# Mutations in an antibody Fv against an anti-sigma factor antagonist

The target was an anti-sigma factor antagonist from Pseudomonadota.

Target sequence: MKIETKEVNDIVIFELDGEVDLETSPTLRKNLLKHVNVGKSVIVGMNGVAYIDSSGIASLVEAYQTSRRNSSGFVLAAISDSAMRVLQLARLDKVFTIQATIDDAVRSLNS

Starting Fv, numbered sequentially along each chain: VH: QITLKESGPTLVKPTQTLTLTCTFSGFSLSTRRVYISWIRQPPGKALEWLALISRSGTTLNNPSLKSRLTVTKDTSKNQVVLTMTNMDPVDTATYYCARIDGGGNFDYWGQGTLVTVSS VL: DIQMTQSPSSLSTSVGDRVTITCRASQGIFIFLAWYQQKPGKAPKLLIYEISSLQSGVASRFSGSGSGTDFTFTISSLQPEDVATYFCQQFFGGTFTFGQGTKLEIK

Predicted starting complex, target first:
């Protein structure tokens, strides 16, 4: 899994590429928590994620929970159909804010 | 019919290194997104997760023990090996190997092997 | 590290009775909770994953519920073969932790 990070103002944009599983989730978790713990809003771009399991979902949920405690935004963007199915089976598609594109996610946080 | 079996010594002296082998069948790490994990259970106490290894050979260790644990695999033999250094009598436990599915669930377990650490 | 606390630590009841075991997490764990059965001298067996999903081949008298930090395992009608210790397990926050177990006996 490859993670590209860009920061615009207090919004951190992650662009993920590859598989998100028990092997790669600890790195994802660490990168997400680094920013949500200090109260930055986070966008997770997932257009490069063809596979995600519950370990990856758990990392995203933990970051979301932390962002809520810190009153910062947490948005998932460009989610594949397969990843969306995993969220829906876990009933987490109603928990996350999900946007079709990273640009949409940025606009949603700036409004 | 998925099976896992632990093998190795049942008695270890304090300070020695424990080496346990998990041999599994009914699946292969090369073709399935699962993990092999080591767990221990001291007599009458809770289970404690030790470590896991992926099909690529990437490992995750319990942070409280990570400097003592090494996990390796031999995919051609369907084997995973746990090495735990500096054994102490408090490490006396039944050691299990188990499979973790993509949901983080331990869906198949070996029968376990009791390892006693005593002089 | 997320601690899992079960209650009661032991329970003795009659065949046919409804059994309820609770598990409390030290912080919210969303859906990442499983329940295991362990009979004396045997390895644990997965019964329930993701709070309430029944593992294949597990009897329908077993069920799970809960949310947030509080989770419940239920046997709707206790059978003699259900004598065992039951554990919850979390997978959230980068580690796996287990409850201390609830020993279930028939009186």

Nothing was measured experimentally; all structures and effects on binding were computed.

1. Light G28A/F92D changed a glycine that grazed target Q65 and a phenylalanine lying against target A58, V61 and E62. Modeling suggested far looser binding than for the starting Fv, which remained the reference. No reliable pose emerged, though a carboxylate would plausibly be unwelcome on a nonpolar patch beside a glutamate.

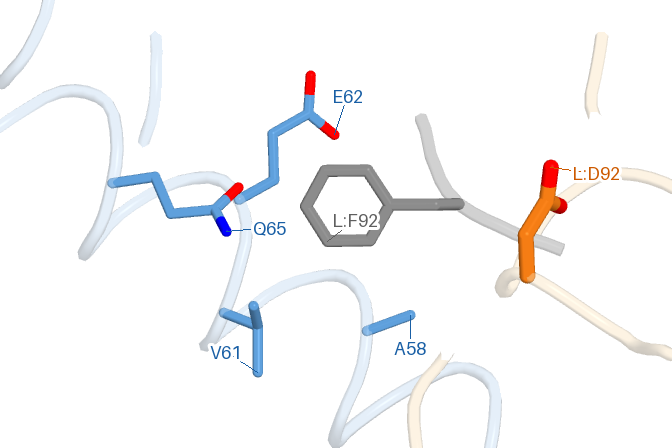
Light F92D beside target A58, V61, E62 and Q65, with the old side chain gray, the new orange and target residues blue. Only one of the repeated predictions is pictured each time, with dashes for its possible hydrogen bonds; only those that persist from model to model count as bonds in the text.

2. Light F91Y added a hydroxyl to a ring contacting target L22 and S55. With this mutation the Fv was predicted to bind more strongly, and it became the reference. The pose shifted: the light Y91 backbone hydrogen-bonded to target S54 and light I31 reached target L89, while contacts with target P26, A58 and Q65 were lost. The gain probably reflected this reseating.

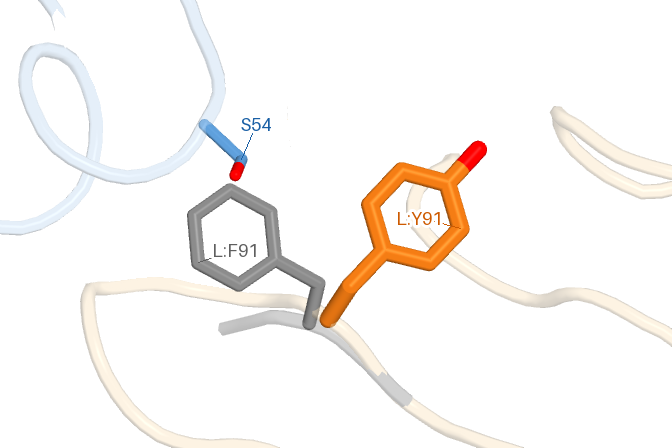
Light F91Y near target S54, with the old binder superposed on the new pose.

3. Heavy T58R/I100E came with light F92K. Heavy T58 had hydrogen-bonded to target E23, heavy I100 had brushed target L22, and light F92 had covered target I57 and A58. The combination was likely very detrimental to predicted binding. It gave no dependable pose, perhaps because three new charges were costly to bury.

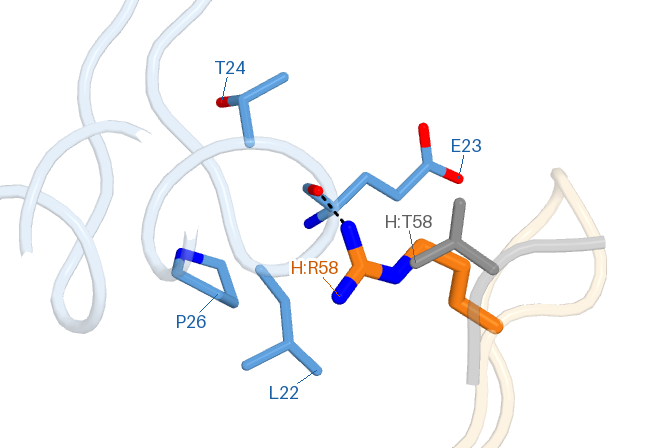
Heavy T58R with target L22, E23, T24 and P26.

4. Light F30A/F92M removed two rings, the first against target V61, A90 and L92, the second against target I57 and A58. The computed result was a setback. Light A30 only skimmed target A90, and light M92 retained just target A58, suggesting a loss of hydrophobic cover.

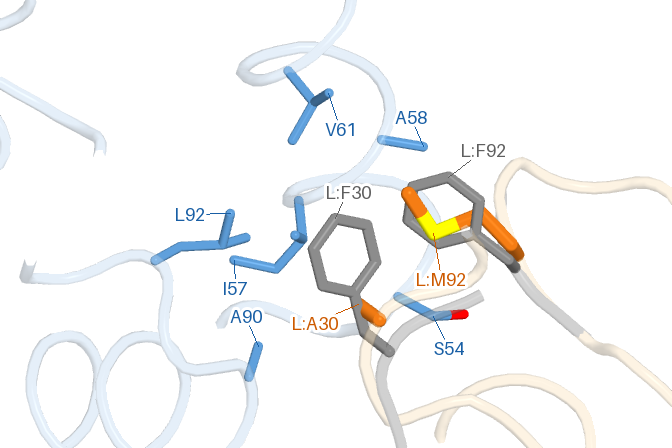
Light F30A/F92M with target I57, A58, V61, A90 and L92.

5. Heavy R33W/Y35N replaced an arginine that paired with target E19 and leaned on target Y51, and a tyrosine against target L22. The modeled complex pointed to much looser binding. Heavy W33 touched both of the arginine's partners without a salt bridge, and heavy N35 scarcely reached the leucine. Either loss could have mattered.

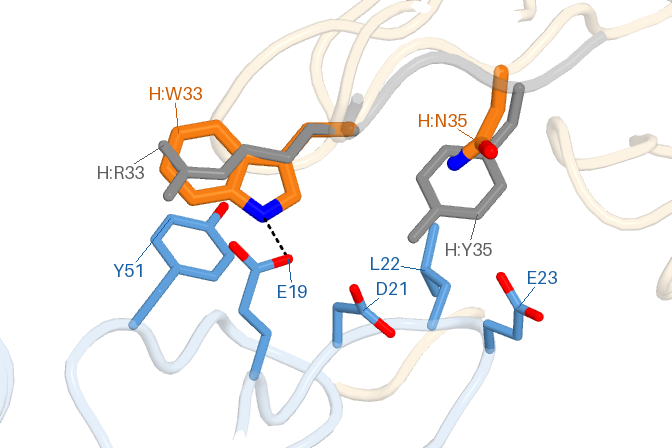
Heavy R33W/Y35N with target E19, L22 and Y51.

6. Heavy T58N/G103L was combined with light G93L. Heavy T58 had bonded to target E23 and the heavy G103 backbone to target S54, while light G93 lay close to target L22, S54, S55 and A58. This Fv was expected to bind far less strongly than the reference. Its pose was unresolved; the glycine sites may have lacked room for leucine.

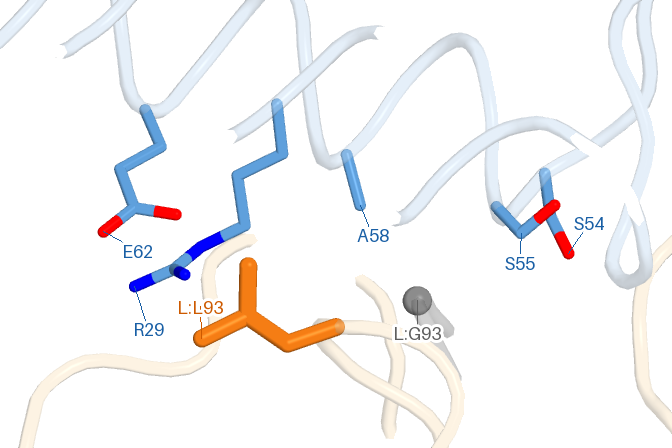
Light G93L with target R29, S54, S55, A58 and E62.

7. Heavy Y35F took the hydroxyl off the ring resting on target L22. It was likely neutral for predicted binding and was not kept. Heavy F35 still met the leucine and also touched target E23, so the ring seemed to matter more than its hydroxyl.

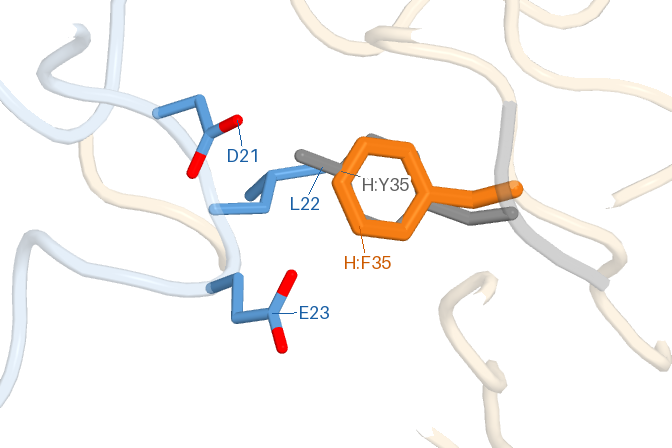
Heavy Y35F with target D21, L22 and E23.

8. Heavy Y35R/T58Q altered the same tyrosine and the threonine bonded to target E23. In the prediction, this was a step back. Heavy R35 kept contact with target L22 and formed a salt bridge with target D53, while heavy Q58 bonded to the backbone of target E23. The new ion pair apparently could not repay losing the ring or the bond to the glutamate's side chain.

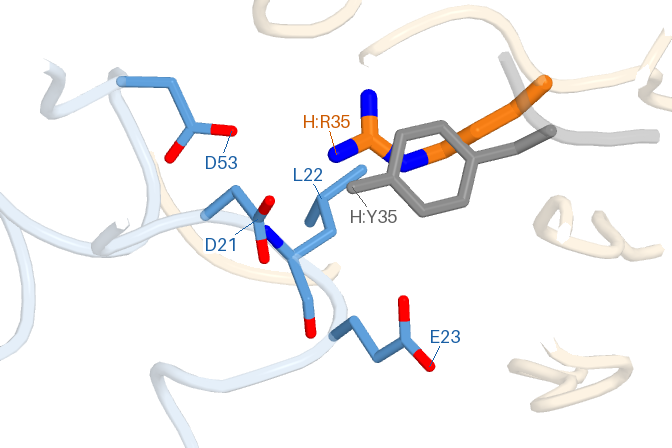
Heavy Y35R with target D21, L22, E23 and D53.

9. Heavy S56Q accompanied light F32H/Y91S. The serine had hydrogen-bonded to target E23, the phenylalanine had rested on target S54 and I57, and the tyrosine's backbone had bonded to target S54. Modeling indicated greatly weakened binding. With no trustworthy pose, the loss of two large neighboring rings was only a possible cause.

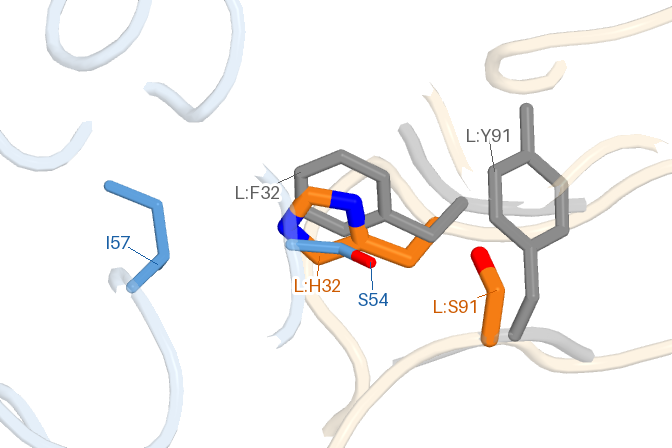
Light F32H/Y91S with target S54 and I57.

10. Heavy R33H came with light F30L/I51A. The arginine had engaged target E19 and Y51, the phenylalanine had covered target V61, A90 and L92, and the isoleucine had made no lasting contact. The design was predicted to bind more strongly and became the reference. Heavy H33 lay against both earlier partners, trading the salt bridge for a hydrogen bond. Light L30 kept only target L92, and light A51 stayed off the target. These contacts did not clearly explain the gain.

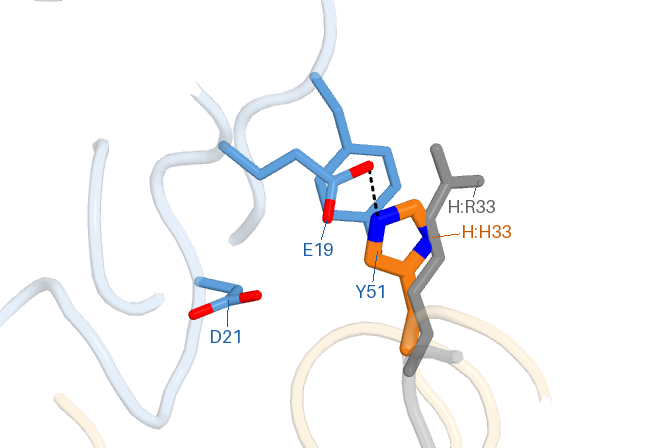
Heavy R33H with target E19, D21 and Y51.

11. Heavy R32H/S56P and light F92P changed, respectively, residues that formed a salt bridge with target E19, hydrogen-bonded to target E23 and touched target A58. The set was likely very harmful to modeled binding. No convincing pose was found. Proline restricts the backbone and lacks an amide hydrogen, so either loop might have been distorted.

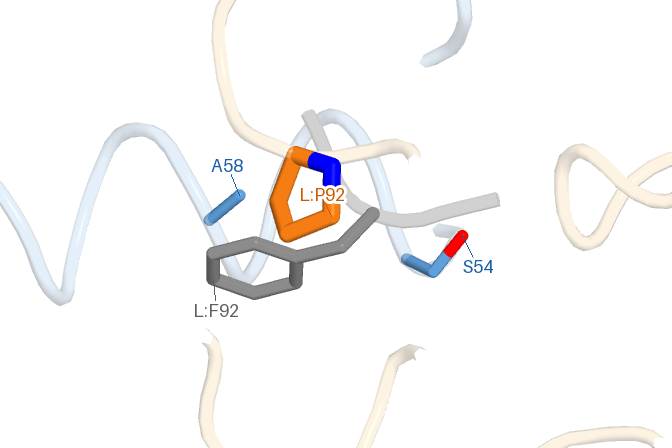
Light F92P with target S54 and A58.

12. Heavy R32S/H33R/G103P replaced both partners of target E19, the histidine also touching target Y51, along with the glycine bonded to target S54. The prediction amounted to a setback. Heavy R33 regained its salt bridge and heavy P103 kept the backbone bond, but heavy S32 made no stable contact. Losing heavy R32 or H33 may have been the cost, although proline strain was also possible.

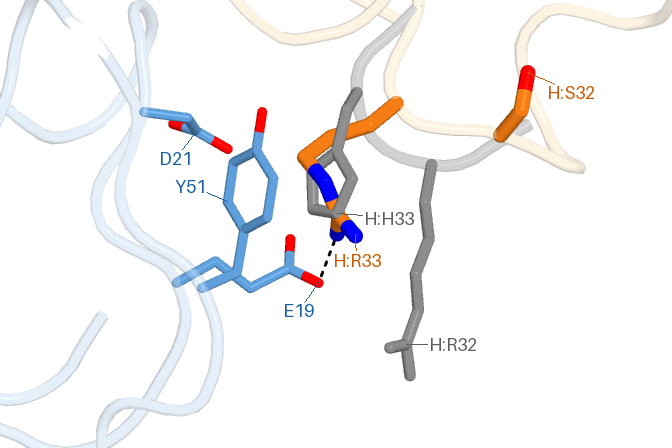
Heavy R32S/H33R with target E19, D21 and Y51.

13. Heavy L60N and light F92R put polar side chains where hydrophobic ones had met target L22 and A58, respectively. The modeled complex suggested looser binding. Heavy N60 lost touch with the target and light R92 still lay on target A58, while heavy Y35 gained a bond to the target L22 backbone. That bond presumably did not offset the poorer nonpolar contact.

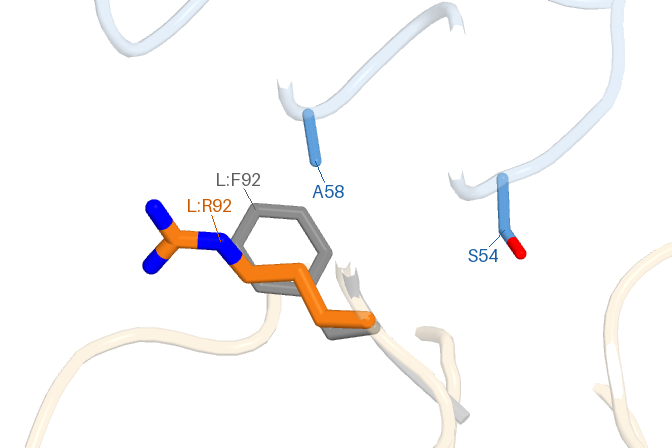
Light F92R with target S54 and A58.

14. Heavy L60I and light G94F changed a leucine against target L22 and a glycine just reaching target L22 and S55. So mutated, the Fv was expected to bind more strongly, and it became the reference. Light F94 spread over target S25, P26 and R29, light F92 picked up target V61, and heavy I60 only grazed target L22 and P26. The added aromatic surface was a plausible cause, but neither mutation was tested alone.

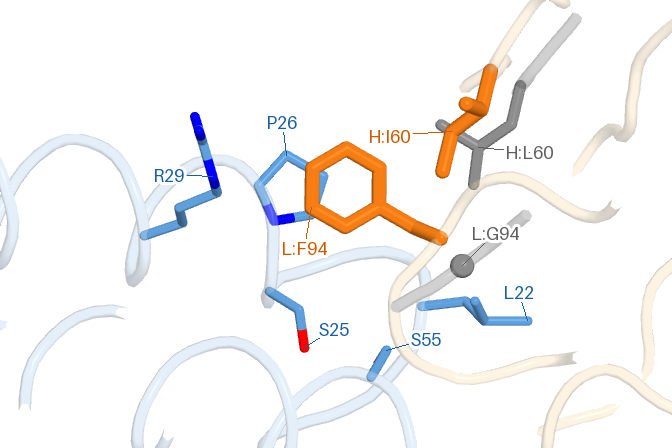
Light G94F and heavy L60I with target L22, S25, P26, R29 and S55.

15. Heavy G104I, at a glycine without lasting contacts, joined light L30F/F94G. Light L30 had touched target L92, and light F94 had covered target S25, P26 and R29. The combination was likely detrimental to predicted binding. Heavy I104 reached target L22, D53 and S54, and light F30 added target V61, but light G94 made only glancing contacts and light F96 left target L22. The new packing seemingly could not replace what was lost.

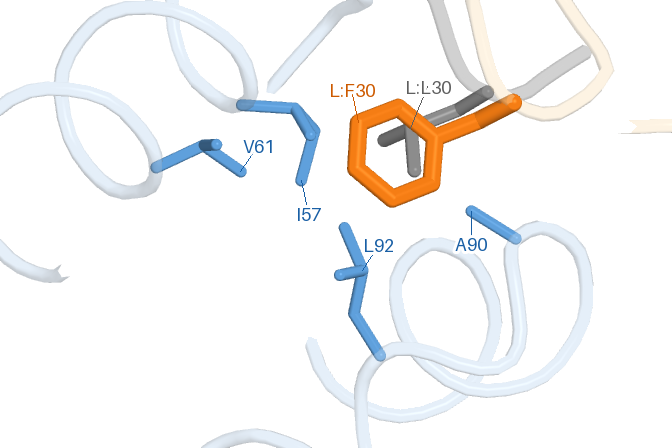
Light L30F with target I57, V61, A90 and L92.

16. Heavy H33R and light F92G/F94G replaced the histidine on target E19 and Y51, the ring on target A58 and V61, and the ring on target S25, P26 and R29. The computed outcome was a large setback. Heavy R33 restored its salt bridge, but light G92 hardly met target A58 and light G94 held no contact. Stripping both rings from light CDR3 was the likeliest explanation.

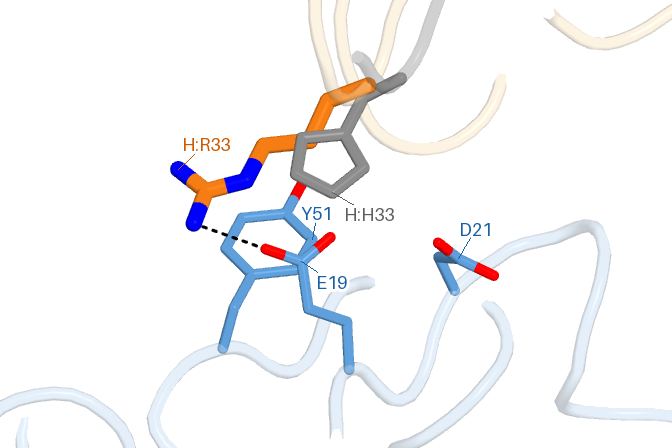
Heavy H33R with target E19, D21 and Y51.

Design 14 was the best overall, with far better predicted binding than the start. It carried heavy R33H/L60I and light F30L/I51A/F91Y/G94F.

Final Fv: VH: QITLKESGPTLVKPTQTLTLTCTFSGFSLSTRHVYISWIRQPPGKALEWLALISRSGTTINNPSLKSRLTVTKDTSKNQVVLTMTNMDPVDTATYYCARIDGGGNFDYWGQGTLVTVSS VL: DIQMTQSPSSLSTSVGDRVTITCRASQGILIFLAWYQQKPGKAPKLLIYEASSLQSGVASRFSGSGSGTDFTFTISSLQPEDVATYFCQQYFGFTFTFGQGTKLEIK

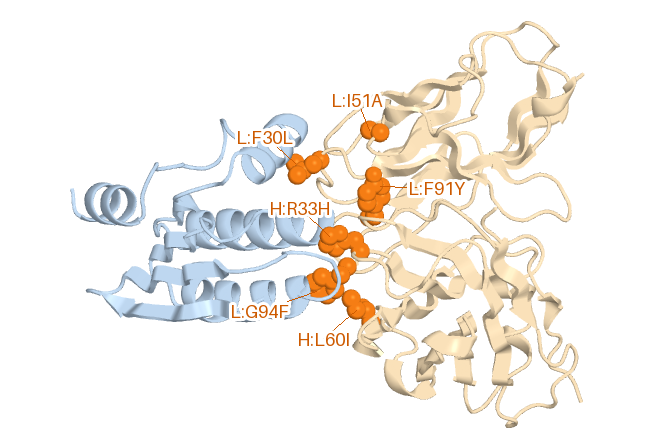
The final complex, with the target pale blue, the binder pale orange and side chains differing from the start as orange spheres.

At the target's acidic loop, the predictions favored polar heavy-chain partners: heavy R32 and H33 for target E19, and the small hydroxyl side chains of heavy S54, S56 and T58 for target E23. Target L22 suited a nonpolar surround of heavy I100, light F96 and either tyrosine or phenylalanine at heavy 35.

Over the target's helices they favored light-chain aromatics: light F32 on target S54 and I57, light Y91 at target S54, light F92 on target A58 and V61, and light F94 on target S25, P26 and R29. Aliphatic light L30 and I31 covered target L92 and L89, respectively.

The predictions disfavored designs that removed those rings, placed charge on the nonpolar patches, or put bulk or proline at heavy G103 or bulk at light G93. Every design replacing light F92 fared worse, though all these cautions came from combined mutations, and only light F91Y showed a predicted benefit on its own.